The target was a bacterial DUF4286 domain-containing protein, or possibly one domain of it: MTKLFVMAAPILPGQTERWQRFLNTLNGEKSNEYKASREKLEVRERVFFQHTPQGDMVIVTFEGNDPESALTRFAQGRDAFTQWFLDEVKAIHGLDLTSPPRELMPELYADTGEVHASTY

The starting binder was a nanobody: QVQLVESGGGLVQPGGSLRLSCAASGFPSGEYSKYNMGWFRQAPGQGLEAVAAILASDGKGYYADSVKGRFTISRDNSKNTLYLQMNSLRAEDTAVYYCAAQKGSYFGYSGLFDYWGQGTLVTVSS

Modelled complex:
């Protein structure tokens, strides 16, 4: 059974263009490293962007067997990709992923369960 | 018990300058420096907008695109104060400006800020 972890992280004032370049790099030049990193963590990651009246917001989801510990396991990585990723997150969000705050972690209130495909 | 009080607002012509101050009181000794500080503004009929933030962790200023290059956020931890130097003011900068404080190692939504000032009005008009 897979579980879902969610984090909602505002972007610091003026850092949205840096975030866009960061995501372009993840989807392009570093896409293999990005995919390998999340495979090692045993999570599927999705990243959402939303413009809000209070500023721009990024929502990240991790889906897997133990997604809640995935940030801790990721932050222990010493490879160049992980260190670059951690530095970008600090610059864009002011967020230290080695000590992620609970205030940015939405609480689950409803879940209808998995959707099963029909067999035919 | 923690109070934030803004000052320095007023009427100014386009292209002019103002310096806003935020005096913090009621913090235990040494605790003010552990807070992220921010300036927010609300124009008539608009929601709150984050204008600038200065993080406790790095002391760097972060600015909305609409004010980058014109506004400078700074703080003096020895006096428990926060400043906003506003240069090259435009009519669209007209708003009530609020000082806010948030303890933590992250930048959160305006609703996660622990303390707020009462606001100071800045009017940019010819």
């Amino acid at each position: 059974m897979t579980k879902l972890f969610v984090m909602a992280a505002p972007i610091l004032p003026g850092q949205t263009e840096r975030w866009q370049r960061f995501l372009n790099t993840l989807n392009g030049e570093k896409s293999n490293e990005y995919k390998a990193s999340r495979e090692k963590l045993e999570v599927r990651e999705r990243v959402f962007f939303q413009h809000t009246p209070q500023g721009d917001m990024v929502i990240v989801t991790f889906e897997g067997n133990d997604p809640e510990s995935a940030l801790t396991r990721f932050a222990q990585g010493r490879d160049a990709f992980t260190q670059w990723f951690l530095d970008e997150v600090k610059a864009i969000h002011g967020l230290d992923l080695t000590s992620p705050p609970r205030e940015l972690m939405p609480e689950l209130y409803a879940d209808t369960g998995e959707v099963h495909a029909s067999t035919y | 018990q923690v109070q934030l009080v803004e000052s320095g607002g007023g009427l100014v012509q386009p292209g002019g300058s103002l310096r806003l101050s935020c005096a913090a009181s009621g913090f235990p000794s040494g605790e003010y420096s552990k807070y992220n500080m921010g300036w927010f503004r609300q124009a008539p009929g608009q929601g709150l907008e984050a204008v600038a933030a200065i993080l406790a962790s790095d002391g760097k200023g972060y600015y909305a695109d609409s004010v980058k290059g014109r506004f400078t956020i700074s703080r003096d931890n020895s006096k428990n104060t926060l400043y906003l130097q506003m240069n090259s003011l435009r009519a669209e900068d007209t708003a009530v400006y609020y000082c806010a404080a948030q303890k933590g190692s992250y930048f959160g939504y305006s609703g996660l800020f622990d303390y707020w000032g009462q606001g100071t009005l800045v009017t940019v008009s010819s």

The site lay around the target's Pro10 to Gln15 segment, together with its Met57 and its Pro101 to Leu104 stretch. From the binder's CDR2 loop, Ala53, Leu55 and Tyr62 together covered target Leu12, Pro13 and Gln15, while framework residues Tyr63 and Lys68 hydrogen-bonded to the adjoining target backbone. CDR3 supplied Tyr106, Phe107 and Tyr109. Numbering is sequential along each chain and follows no antibody scheme. All structures and binding effects here were computed rather than measured, and they may be mistaken. Each candidate was built from and compared with the parent sequence, the best design up to that point.

With p.Phe107Gly, computed binding went down. The binder's phenyl ring had rested against target Pro10, Ile11, Leu12 and Pro13, whereas glycine, in a shifted pose, only grazed target Gly94 and Leu95. Binder Tyr106 also lost target Leu104, and binder Tyr109 lost target Met57. The ring probably both covered a nonpolar patch and held its neighbours in place.

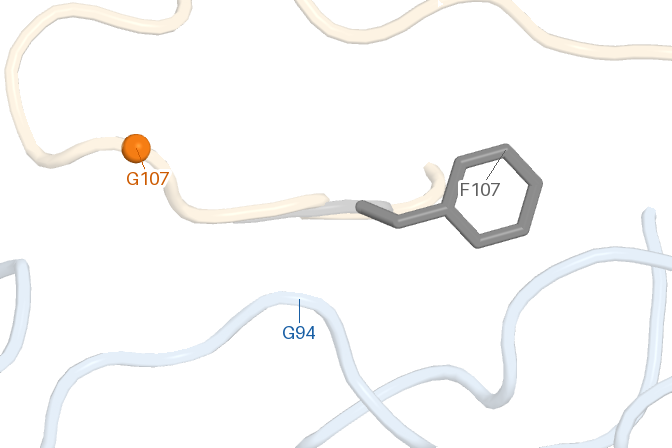
The p.Phe107Gly replacement near target Gly94, with the old binder laid onto the new pose, the old side chain gray, the new residue orange and the target blue. These views use one predicted model apiece and draw its polar contacts as dashes; the text goes by what most predictions agree on, which may be fewer bonds.

The replacement p.Ser105Gly left computed binding about level, and serine was retained. It had only brushed target Gly94, Leu95, Asp96 and Ser99, and glycine stayed near all but Ser99. Binder Tyr109 gained contact with target Gln54 and Gly55, including a hydrogen bond to the latter's backbone, without evident benefit.

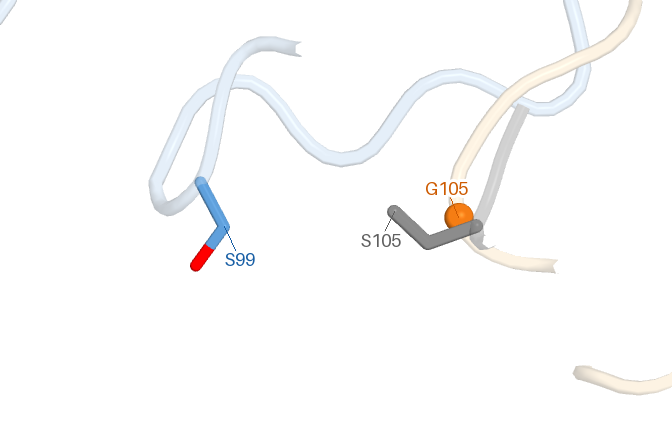
The p.Ser105Gly replacement, with target Ser99.

For p.Tyr62Ser, computed binding fell sharply. Tyrosine had lain across target Leu12, Pro13 and Gln15, but with serine the binder could not be placed reliably. Serine retains a hydroxyl while lacking the ring's reach and broad surface, which this target loop apparently needed.

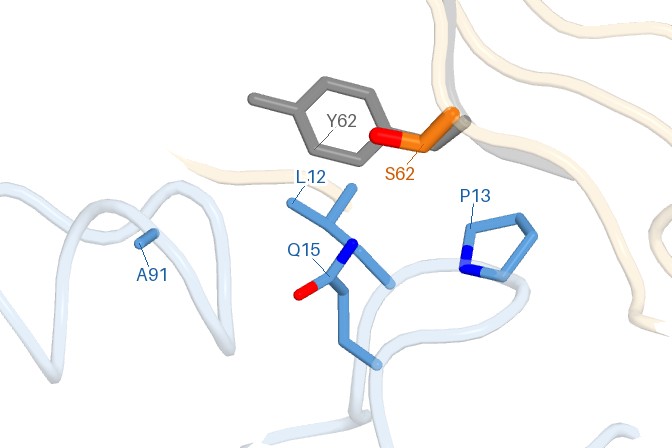
The p.Tyr62Ser replacement, with target Leu12, Pro13, Gln15 and Ala91.

The candidate p.Tyr109Leu raised computed binding and became the parent sequence. Leucine kept tyrosine's contacts with target Pro10 and Met57 and added target Gln54 and Gly55. A compact, branched hydrocarbon may have fitted this partly nonpolar surface more closely than a long, flat phenol.

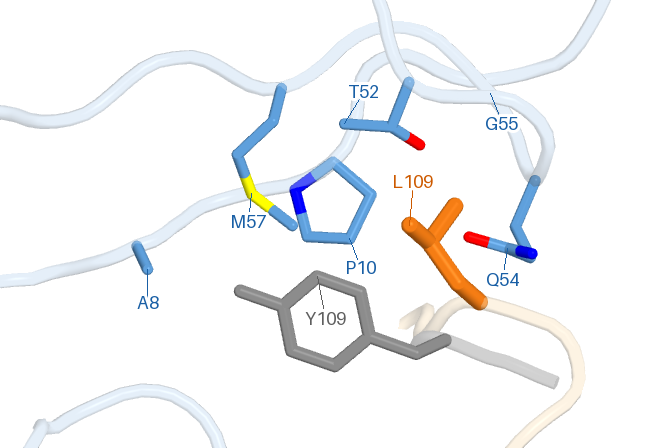
The p.Tyr109Leu replacement among target Pro10, Gln54, Gly55 and Met57.

Combining p.Ala53Gln + p.Tyr106Asn + p.Gly108Ile sent computed binding far down. In the parent sequence, Ala53 had touched target Pro13, Tyr106 had covered target Pro101, Glu103 and Leu104, and Gly108 had skimmed target Pro10. No dependable arrangement emerged for the candidate. Crowding at the two small positions and loss of the ring were both plausible causes, but they could not be separated.

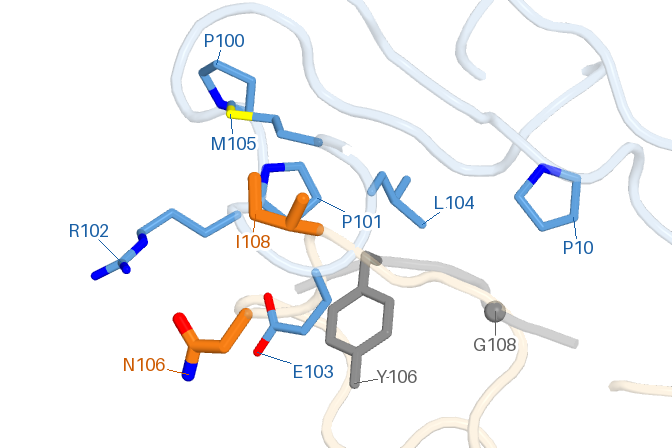
The p.Tyr106Asn + p.Gly108Ile replacements laid onto the earlier pose, with target Pro10 and Pro100 to Met105.

Computed binding went down with p.Leu109Thr. Threonine still reached target Pro10 but gave up target Gln54, Gly55 and Met57. Shorter and more polar, it seemed unable to fill the space that leucine had occupied, so merely being smaller than tyrosine was not enough.

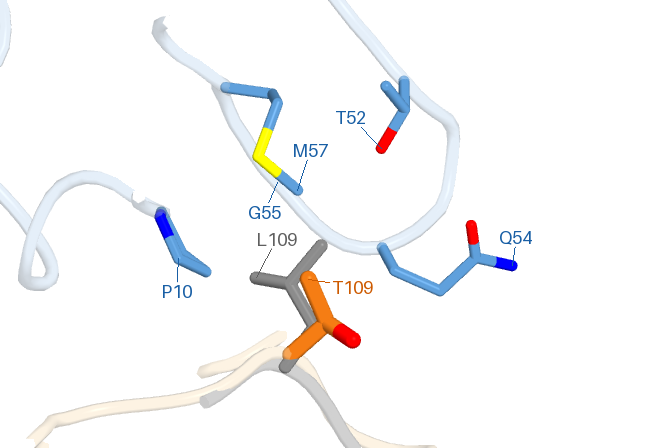
The p.Leu109Thr replacement, with target Pro10, Thr52, Gln54, Gly55 and Met57.

With p.Ser105Thr, computed binding went up, and the replacement was carried forward alongside Leu109. In this background both serine and threonine made only glancing contact with target Pro101, and a hydrogen bond from binder Ser57 to target Lys90 disappeared. The contacts did not explain the gain.

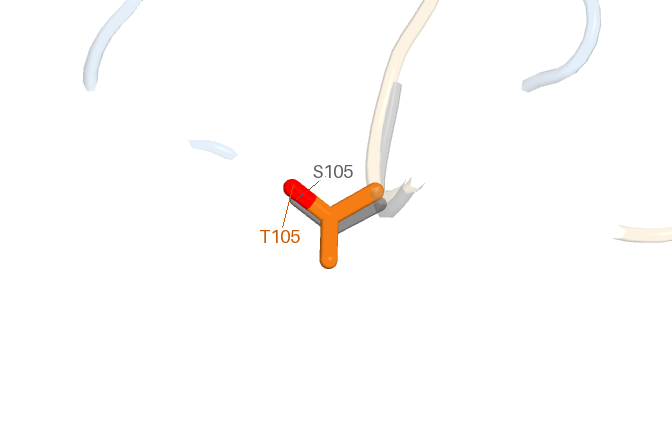
The p.Ser105Thr replacement, with no target residue close enough to draw.

The candidate p.Tyr62Arg + p.Phe107Tyr + p.Ser110Ala showed a large drop in computed binding. It altered both rings that had covered the target's Pro10 to Gln15 segment, along with a serine just within reach of target Gln54, and its position on the target became uncertain. Adding a charge and a hydroxyl over largely nonpolar residues may have been costly, although no single replacement could be blamed.

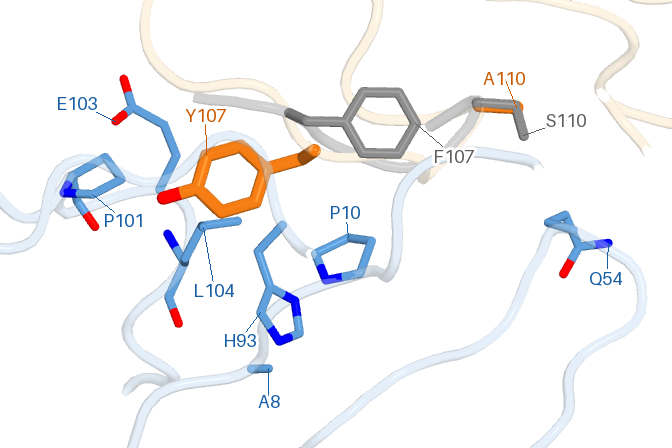
The p.Phe107Tyr + p.Ser110Ala replacements laid onto the earlier pose, with target residues including Pro10, Gln54, His93 and Leu104.

After p.Ser57Met + p.Ser110Pro + p.Leu112Gln, computed binding rose, and all three entered the parent sequence. The binder's new Met57 met target Gly94, where serine had had no consistent partner. Binder Pro110 settled against target Gln54, previously only brushed. Binder Gln112 hydrogen-bonded to the backbone of target Glu103, which leucine's hydrocarbon side chain could not do. Proline may also have stiffened CDR3, but the gain could be assigned only to the set.

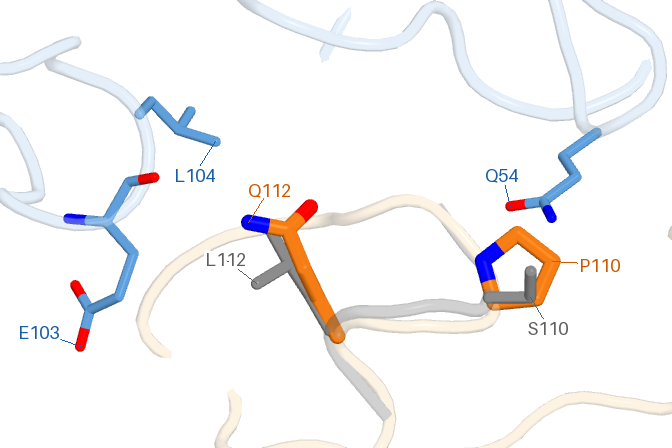
The p.Ser110Pro + p.Leu112Gln replacements, with target Gln54, Glu103 and Leu104.

Computed binding dropped steeply for p.Ala53Val + p.Gly108Ile + p.Leu109Ile. Binder Ala53 had met target Pro13, Gly108 had lain at the edge of target Pro10, and Leu109 had engaged target Pro10, Gly55 and Met57. The candidate gave no trustworthy complex for comparison. All three new side chains branch close to the backbone, so their shape may have been unsuitable despite their nonpolar character.

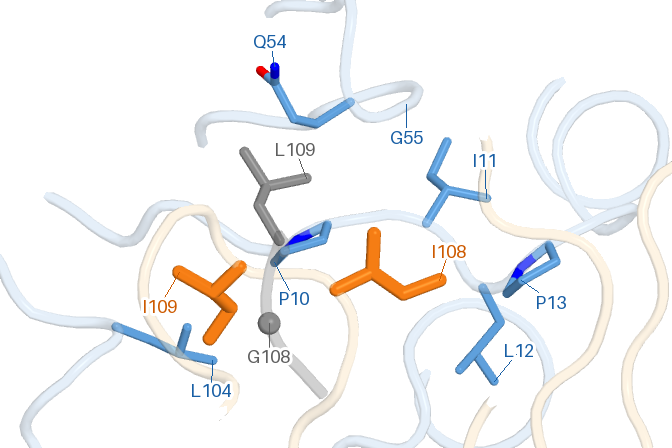
The p.Gly108Ile + p.Leu109Ile replacements, with target Pro10 to Pro13, Gln54, Gly55 and Leu104.

The single replacement p.Tyr106Val brought computed binding far down. Valine kept target Pro101 and Leu104 and picked up Leu95, but lost Glu103. Next to it, binder Phe107 came away from target Pro10 and Ile11. This suggested that tyrosine both spanned its own patch and helped position the neighbouring ring, a role that a small hydrophobic group could not fill.

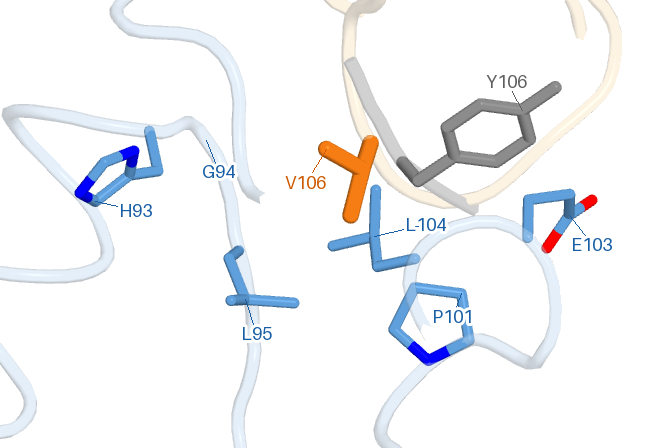
The p.Tyr106Val replacement, with target His93 to Leu95, Pro101, Glu103 and Leu104.

With p.Met57Asp + p.Tyr62Val + p.Gly108Trp, computed binding went down heavily. Binder Met57 had rested on target Gly94 and binder Tyr62 on target Leu12 and Gln15, while Gly108 had hardly reached target Pro10. No reliable placement was found afterwards. The new charge, the missing ring at position 62 or the bulk at position 108 could each have contributed.

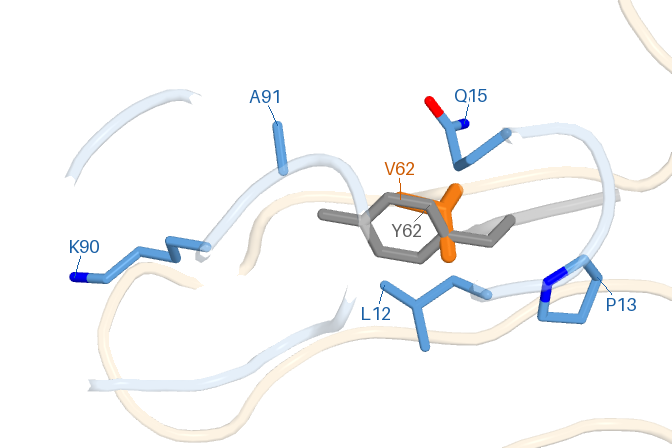
The p.Tyr62Val replacement, with target Leu12, Pro13, Gln15, Lys90 and Ala91.

On its own, p.Tyr62Ile lowered computed binding greatly. Tyrosine's contacts with target Leu12 and Gln15 gave way to an unresolved pose. Taken with the serine candidate, this implied that neither a hydroxyl nor hydrophobicity alone sufficed, and that the length and flat face of tyrosine mattered.

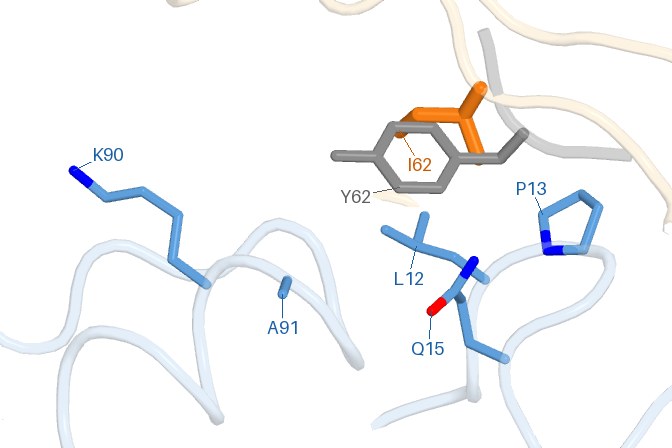
The p.Tyr62Ile replacement beside target Leu12, Pro13, Gln15, Lys90 and Ala91.

The set p.Met57Trp + p.Tyr62Arg + p.Gly111Ala took computed binding a long way down. Binder Arg62 preserved the contacts with target Leu12 and Gln15 and added a hydrogen bond to the backbone of target Ala91. Binder Trp57 touched target Lys90 instead of Gly94, and Ala111 lost glycine's faint contact with target Gln54. Meanwhile binder Phe107 parted from target Pro10 and Ile11. That loss may have outweighed the new bond, though the replacement responsible was not isolated.

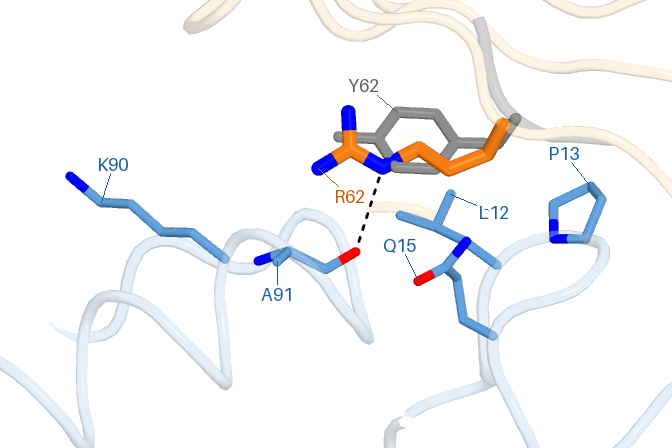
The p.Tyr62Arg replacement among target Leu12, Pro13, Gln15, Lys90 and Ala91.

For p.Tyr62Asp + p.Phe107Thr + p.Leu109His, computed binding fell by a wide margin. The original side chains had together covered target Pro10 to Pro13, Gln15, Gly55 and Met57, and without them no convincing pose was found. Charged or polar substitutes were presumably a poor match for so much nonpolar surface, but their separate effects remained unknown.

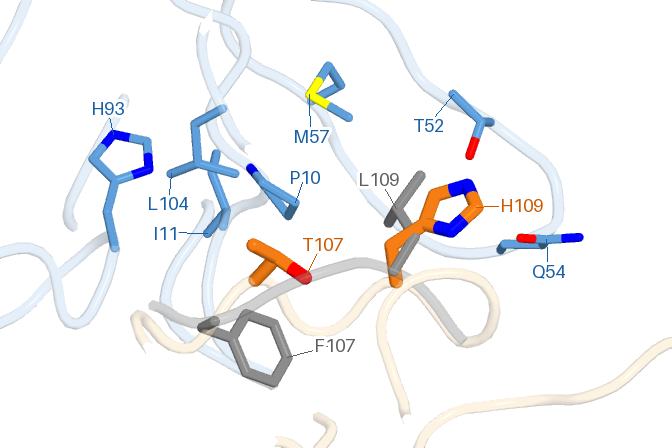
The p.Phe107Thr + p.Leu109His replacements laid onto the earlier pose, with target residues including Pro10, Ile11, Gln54 and Met57.

The best design overall carried p.Ser57Met + p.Ser105Thr + p.Tyr109Leu + p.Ser110Pro + p.Leu112Gln. Its computed binding was far above that of the starting nanobody, and its interface was predicted with confidence. Its sequence was: QVQLVESGGGLVQPGGSLRLSCAASGFPSGEYSKYNMGWFRQAPGQGLEAVAAILAMDGKGYYADSVKGRFTISRDNSKNTLYLQMNSLRAEDTAVYYCAAQKGTYFGLPGQFDYWGQGTLVTVSS

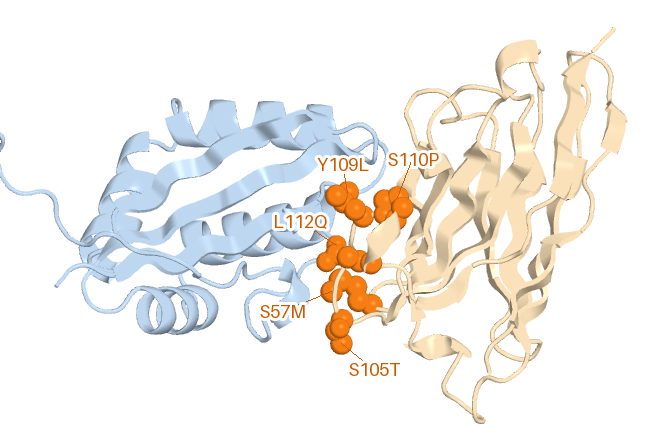
The whole final complex, with the target pale blue, the binder pale orange and the side chains that differ from the start as orange spheres.

The predictions favored a binder built around three aromatic side chains: Tyr62 over target Leu12 and Gln15, Phe107 along target Pro10 to Pro13, and Tyr106 against target Pro101, Glu103 and Leu104. At binder position 109 they preferred leucine, a medium-sized hydrophobic residue, to tyrosine or threonine for meeting target Pro10, Gly55 and Met57. Binder Ala53 and Leu55 completed the nonpolar cover, and framework Tyr63 and Lys68 hydrogen-bonded to the backbone of target Gly14. Around this core, binder Met57, Pro110 and Gln112 were favored as a group, and Thr105 for no evident structural reason. Binder Asp65 remained close to the like-charged target Glu17, a possible repulsion that went untested.

The predictions argued against trading any of the three rings for a small or aliphatic residue, or shortening Leu109 to a polar one. Enlarging binder Ala53 or Gly108 and putting a charge at position 62 also accompanied large losses, though only in combination with other replacements, so those cautions were less certain.